Engineer: What is the target?

Analyst: An ABM domain-containing protein from Clostridium, possibly just one domain of it.

Engineer: The target sequence is: MVSLIAKITAIPGKETQLMEAITNLTKITREETGCITYIPHVSVENTAEIIIFEQYVDEAALQYHASSPHFNAVFAERSGELLSKPIEVTMLKEF

The starting minibinder, 65 residues long, is: SDDDALDAIYEALMRIADDAMRELIARGGGDDEFHRQFRFLLSFKLNLMFFYQQIKRRLRRRRRR

The predicted pose of the binder on its target:
């Protein structure tokens, strides 16, 4: 099992559009056979910062997600209009 | 064109990263080096996607002006 958080930072003024895109992405991602958990959060201290807690069955499932058409539709094709910086990934280990 | 060359380089680098991740997964392991290499490759892809789009947006704006 692979656990991670992804920090996704919106361009100022694009916070709502980013949240909408991630809401739609979330529905599709949860249908992936290899997706165990996919829970987007917005920072209460900074509405431009979104953190998604994610769990996949293995690294192959995570690679599939990160190469999927639904991922690319947001983070490849729309990153220039929505994101102010690259997605930041932190791998996690449950204790 | 420069646009076509940029797209070709981007696609090649994305493919190289994907292939490297696949080979890493096929080897197995789960040791510290495996996790560092996988995280590096994933982060490389995410950074490449972002900066490619920044370059594409700048090229698009210059052509419209």
């Amino acid at each position: 099992m692979v656990s991670l958080i992804a920090k996704i930072t919106a361009i100022p003024g694009k916070e709502t559009q980013l949240m909408e895109a991630i809401t739609n992405l979330t529905k599709i991602t949860r249908e992936e056979t290899g997706c165990i958990t996919y829970i987007p959060h917005v920072s209460v201290e900074n509405t431009a910062e979104i953190i998604i807690f994610e769990q996949y069955v293995d690294e192959a499932a995570l690679q599939y997600h990160a190469s999927s058409p639904h991922f690319n539709a947001v983070f490849a094709e729309r990153s220039g209009e929505l994101l102010s910086k690259p997605i930041e990934v932190t791998m996690l280990k449950e204790f | 064109s420069d646009d076509d060359a940029l797209d070709a380089i981007y696609e090649a680098l994305m493919r190289i990263a994907d292939d490297a991740m696949r080979e890493l997964i096929a080897r197995g392991g789960g040791d510290d080096e495996f996790h560092r290499q996988f995280r590096f490759l994933l982060s490389f892809k995410l950074n490449l996607m972002f900066f490619y789009q920044q370059i594409k947006r700048r090229l698009r704006r210059r052509r419209r002006r």

Where does it sit?

Analyst: Its two helices lie against the target's helical stretch from E59 to E81, the loop from L83 to I87, and strand residues V89 and M91. All structures and binding outcomes here are computed, not measured.

Engineer: The first mutant changes the binder's F51, which rests on target P86, and R65, which has no steady contact. Is F51P with R65Q a stronger or weaker binder than the parent sequence?

Analyst: Weaker, by prediction. Neither new residue holds a target contact. Proline gives up the ring against P86 and probably distorts the second helix.

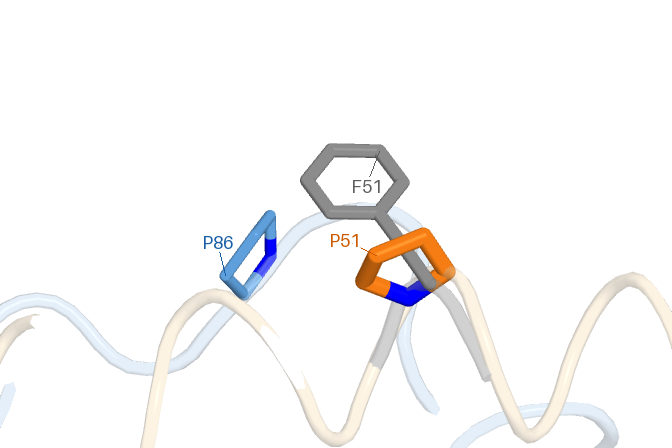
F51P beside target P86, with old side chains gray, new ones orange and target residues blue. Only one of the repeated predictions is pictured each time, with dashes for its possible hydrogen bonds; the text follows the consensus of the predictions, so the two can differ.

Engineer: Binder N47 touches target P86, and F50 lies along L83 to P86. Do N47E and F50Y make a better binder?

Analyst: No, predicted binding is about the same. Both keep their contacts, and Y50 adds hydrogen bonds to the backbone of L83, S84 and K85. These may only repay the cost of taking its hydroxyl out of water.

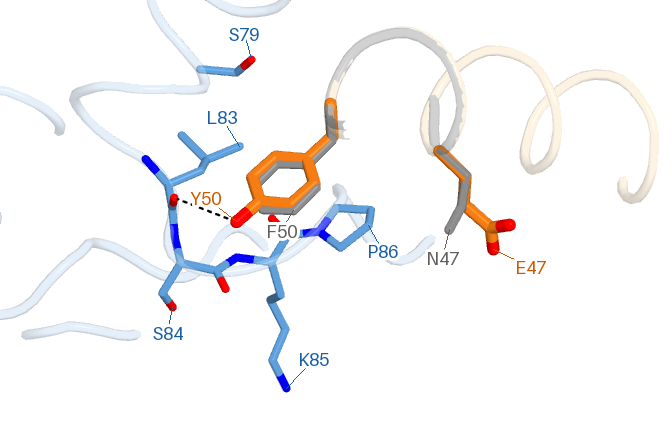
F50Y and N47E with target S79 and L83 to P86.

Engineer: Binder Y10 grazes target A76, while L46 meets F71 and I87. Do Y10R and L46Y do anything to binding?

Analyst: Yes, they weaken it in the model. R10 stays marginal, and Y46 also reaches A66 and V89. A hydroxyl may suit that hydrophobic patch poorly, though Y10R could contribute.

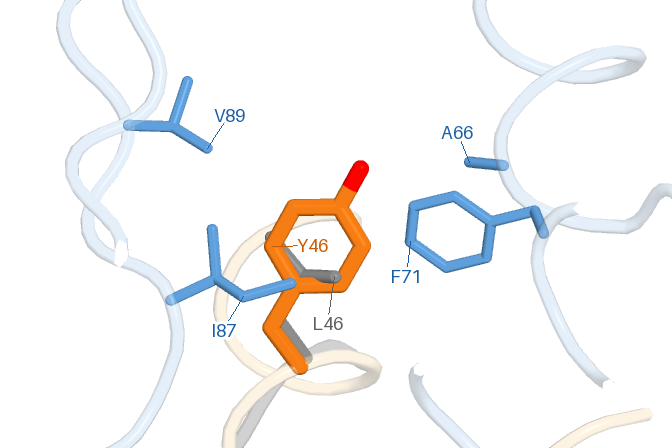
L46Y with target A66, F71, I87 and V89.

Engineer: Binder R22 brushes target Q63, and M49 sits against F71, F75 and A76. Is the R22L, M49W mutant stronger or weaker?

Analyst: Far weaker, as predicted. L22 still only brushes Q63, W49 loses F75, and binder L42 loses target L62. Tryptophan may be too bulky here, although it isn't tested alone.

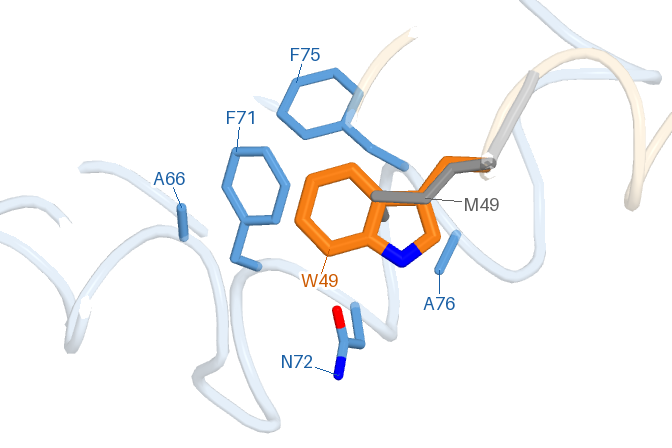
M49W with target A66, F71, N72, F75 and A76.

Engineer: Back at the binder pair on the target's P86 loop, do N47E and F50W improve the binder?

Analyst: No, the prediction is essentially unchanged. W50 keeps the loop contacts, reaches S79 and hydrogen-bonds to the L83 backbone, while binder F51 loses P86. The loop seems to accept different aromatic rings.

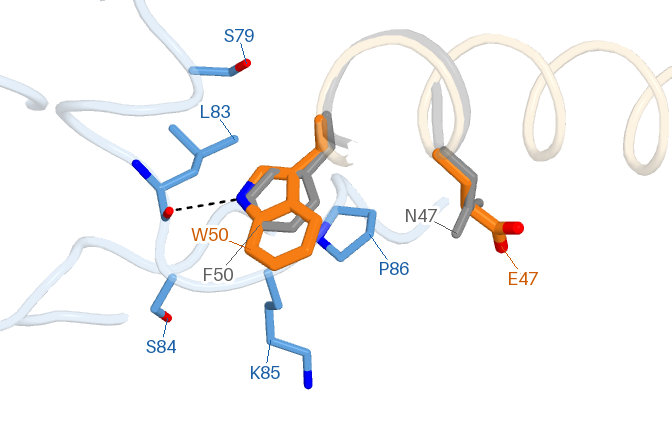
F50W and N47E with target S79 and L83 to P86.

Engineer: Binder I25 covers target E59 and A60, and H35 only skims E59. Do I25V and H35N affect binding?

Analyst: Yes, predicted binding drops. Both keep the same partners, so the contacts don't explain it. Valine may simply cover less surface.

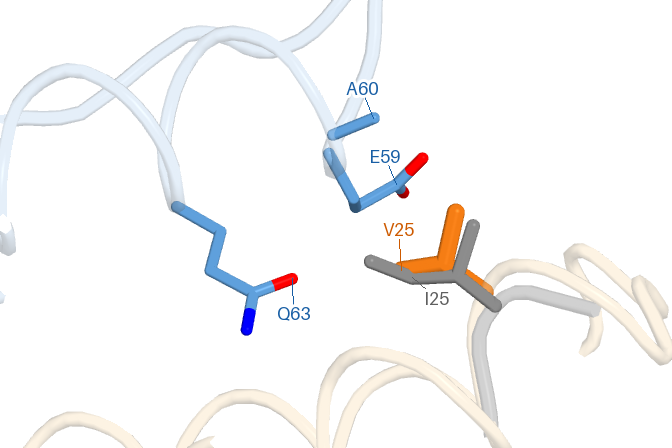
I25V with target E59, A60 and Q63.

Engineer: Binder F38 lies against target E59 and L62, and F50 against the loop. Are F38L and F50L together stronger or weaker?

Analyst: Far weaker in the prediction, with no reliable placement on the target. Leucine is hydrophobic but lacks a broad, flat face, which either position may need.

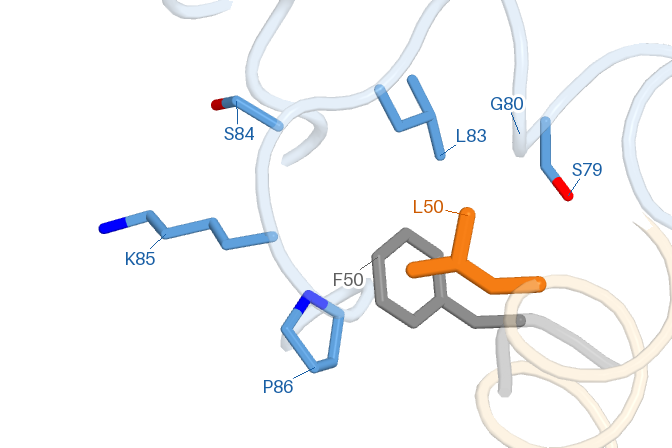
F50L with target S79, G80 and L83 to P86.

Engineer: At those same positions, do F38M and F50Y make a better binder?

Analyst: No, a worse one is predicted. M38 keeps E59 but loses L62, while Y50 holds the loop and hydrogen-bonds to the S84 backbone. Since F50Y is neutral alongside N47E, F38M is the likelier cause.

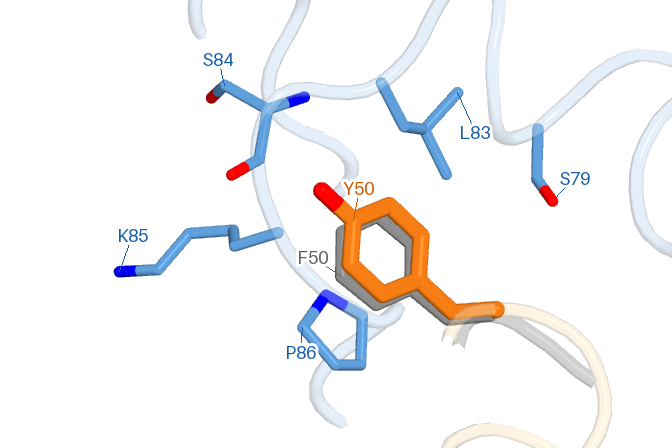
F50Y with target S79 and L83 to P86.

Engineer: Binder M49 touches target F71, F75 and A76, next to F50 on the loop. Do M49Q and F50M alter binding?

Analyst: Yes, they weaken predicted binding greatly, leaving the docking uncertain. Losing the ring at 50 is a plausible cause, but the changes can't be separated.

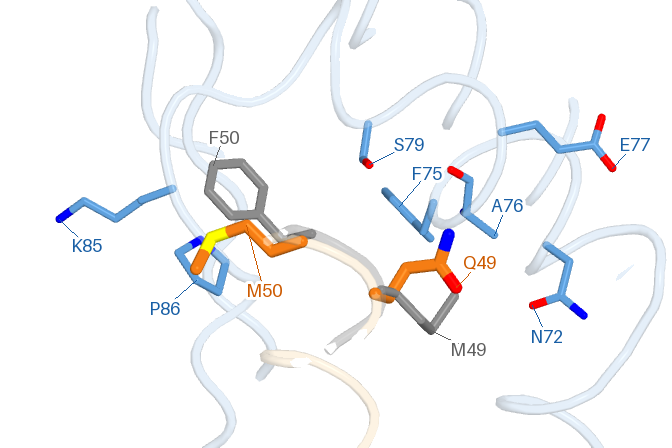
F50M and M49Q laid onto the parent's pose, with target N72, F75 to E77, S79, K85 and P86.

Engineer: Binder F34 touches target E59. Q53 meets A76 and E77, hydrogen-bonding to the A76 backbone. Is F34Y with Q53S stronger or weaker?

Analyst: Stronger, by prediction, so this becomes the parent sequence. Y34 stays on E59, while S53 hydrogen-bonds to the backbone of E77, S79 and G80, and binder Q54 now meets G80. Short serine may let the binder settle closer to this helix end, though F34Y could share the credit.

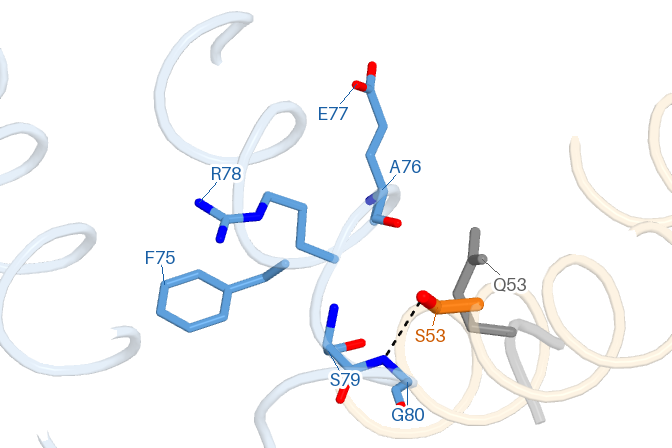
Q53S with target F75 to G80.

Engineer: In this parent, binder M49 touches target F71 and A76, and Q54 touches G80. Do M49N and Q54R make it a better binder?

Analyst: Yes, the model favors them, and both join the parent sequence. N49 sits against F75 and A76, while R54 keeps G80 and hydrogen-bonds to the L83 backbone. Arginine's reach plausibly helps, but neither change is isolated.

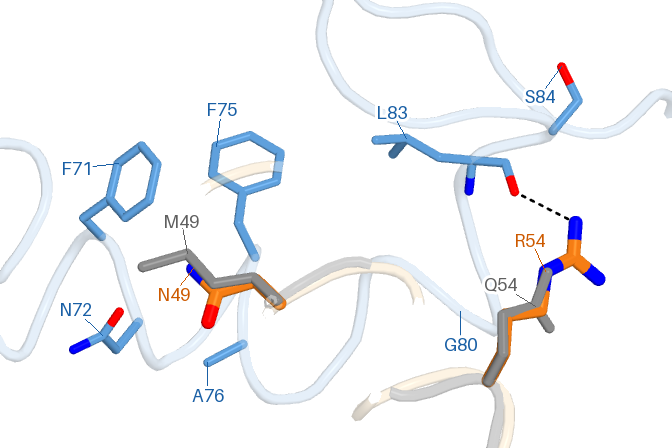
M49N and Q54R with target F71, N72, F75, A76, G80, L83 and S84.

Engineer: Binder F38 now contacts target E59, L62 and M91, and F50 spans S79 and the loop. Do F38M and F50Q do anything to binding?

Analyst: Yes, predicted binding falls sharply, and no dependable complex emerges. Flexible side chains probably cannot replace the packing of both rings.

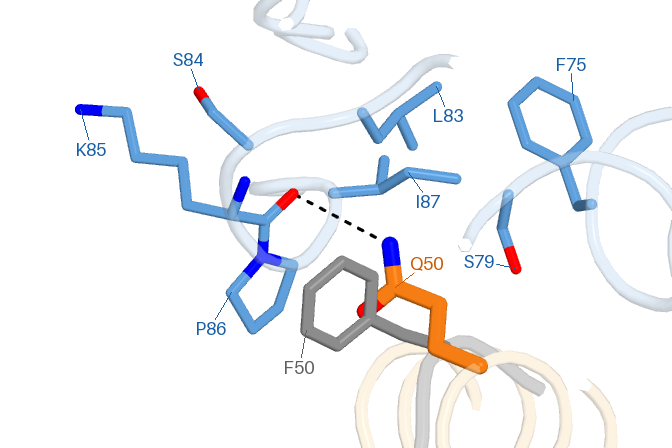
F50Q with target F75, S79 and L83 to I87.

Engineer: Binder N49 rests on target F75 and A76, beside F50 on the loop. Is N49T with F50M stronger or weaker?

Analyst: Far weaker as modelled, again without a trustworthy placement. Every mutant lacking a ring at 50 fares this way, suggesting the ring matters, though each carries another change.

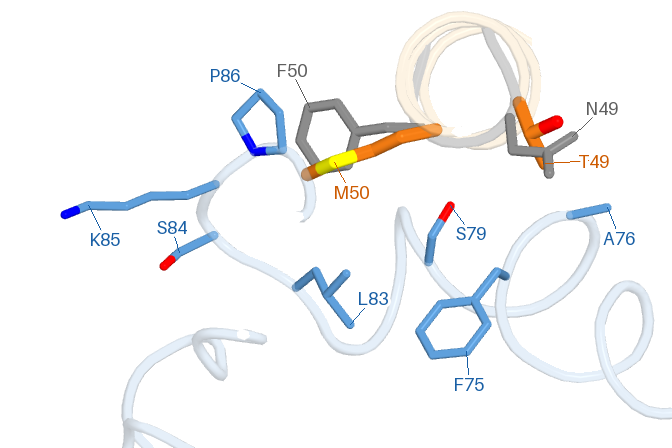
F50M and N49T with target F75, A76, S79 and L83 to P86.

Engineer: Binder D18 hydrogen-bonds to target Q63, and F38 covers E59, L62 and M91. Do D18T and F38D give a better binder?

Analyst: No, a much worse one is expected. T18 hardly reaches Q63, and D38 puts a negative charge near E59. Repulsion, lost packing and the missing hydrogen bond could all contribute.

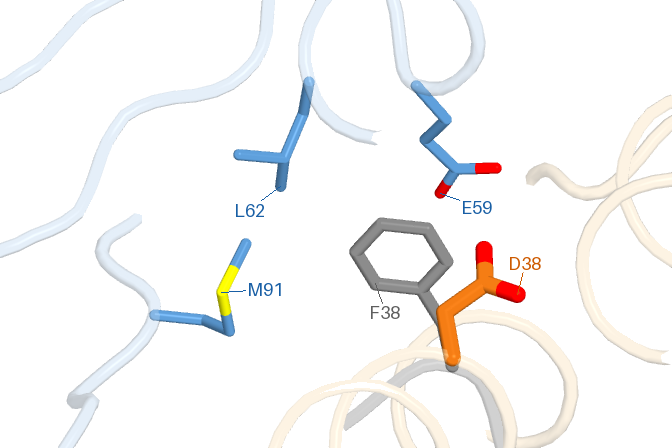
F38D with target E59, L62 and M91.

Engineer: Binder L46 meets target F71 and I87, while R60 has no lasting contact. Do L46F and R60S shift binding?

Analyst: Not really, they are predicted to be neutral. F46 keeps those contacts and adds A66, and S60 makes no steady ones. A ring evidently fits, so the earlier L46Y result may reflect its hydroxyl or the accompanying Y10R.

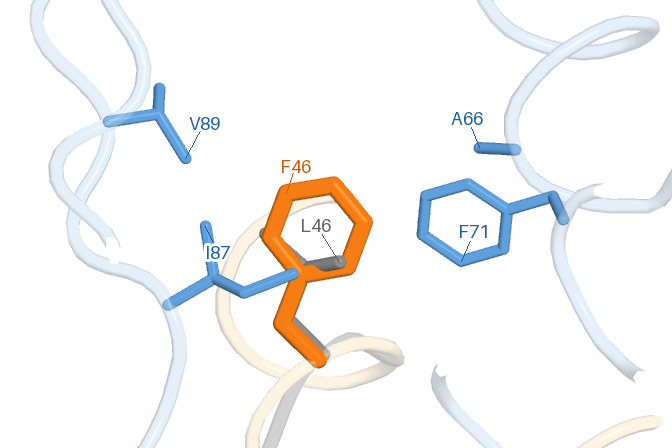
L46F with target A66, F71, I87 and V89.

Engineer: Binder M21 lies on target Q63, and F38 on E59, L62 and M91. Is M21L with F38Y stronger or weaker?

Analyst: Weaker, the model predicts. Both keep their partners and Y38 hydrogen-bonds to the E59 backbone, but binder R39 loses M91. The hydroxyl may disturb the local fit, or leucine may match Q63 less well.

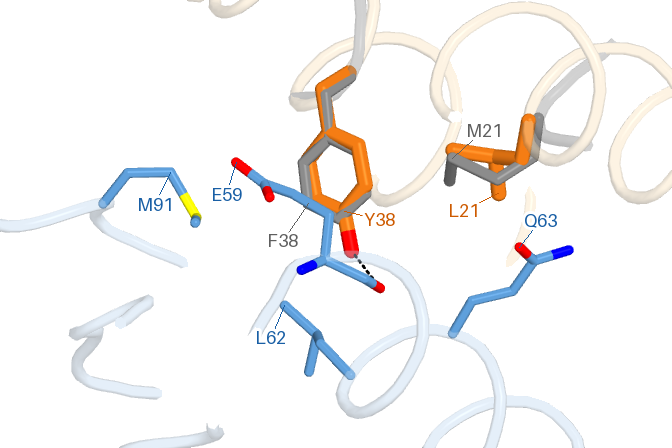
F38Y and M21L with target E59, L62, Q63 and M91.

Engineer: Which design is best overall?

Analyst: The one carrying F34Y, M49N, Q53S and Q54R. It is predicted to bind far better than the start, with a confidently modelled interface.

Its sequence is: SDDDALDAIYEALMRIADDAMRELIARGGGDDEYHRQFRFLLSFKLNLNFFYSRIKRRLRRRRRR

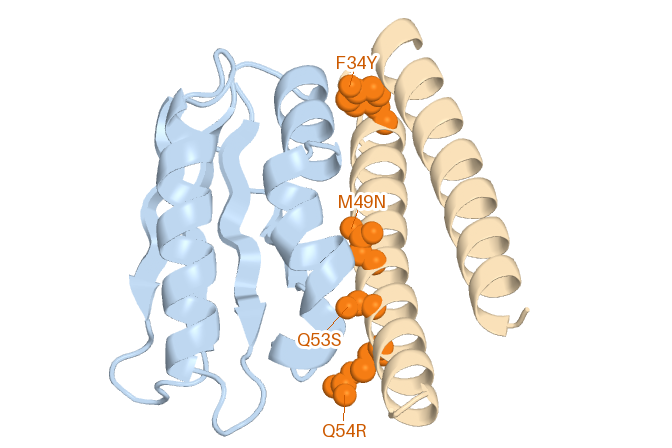
The final complex, with the target pale blue, the binder pale orange and the changed side chains as orange spheres.

Engineer: What does this target want from a binder?

Analyst: The predictions favor phenylalanine at binder position 38, against target E59, L62 and M91, and an aromatic ring at 50, along the L83 to P86 loop. Between them, leucine or phenylalanine at 46 suits F71 and I87. They also favor polar contacts to the target backbone from S53 and R54, accompanied by Y34 and N49, while retaining D18, M21 and I25 on the first helix.

Because the changes come in pairs, individual effects remain inferences. The predictions disfavor losing either key ring, negative charge near E59, tryptophan at 49 and proline at 51. Extra hydrogen bonds alone do not reliably improve predicted binding.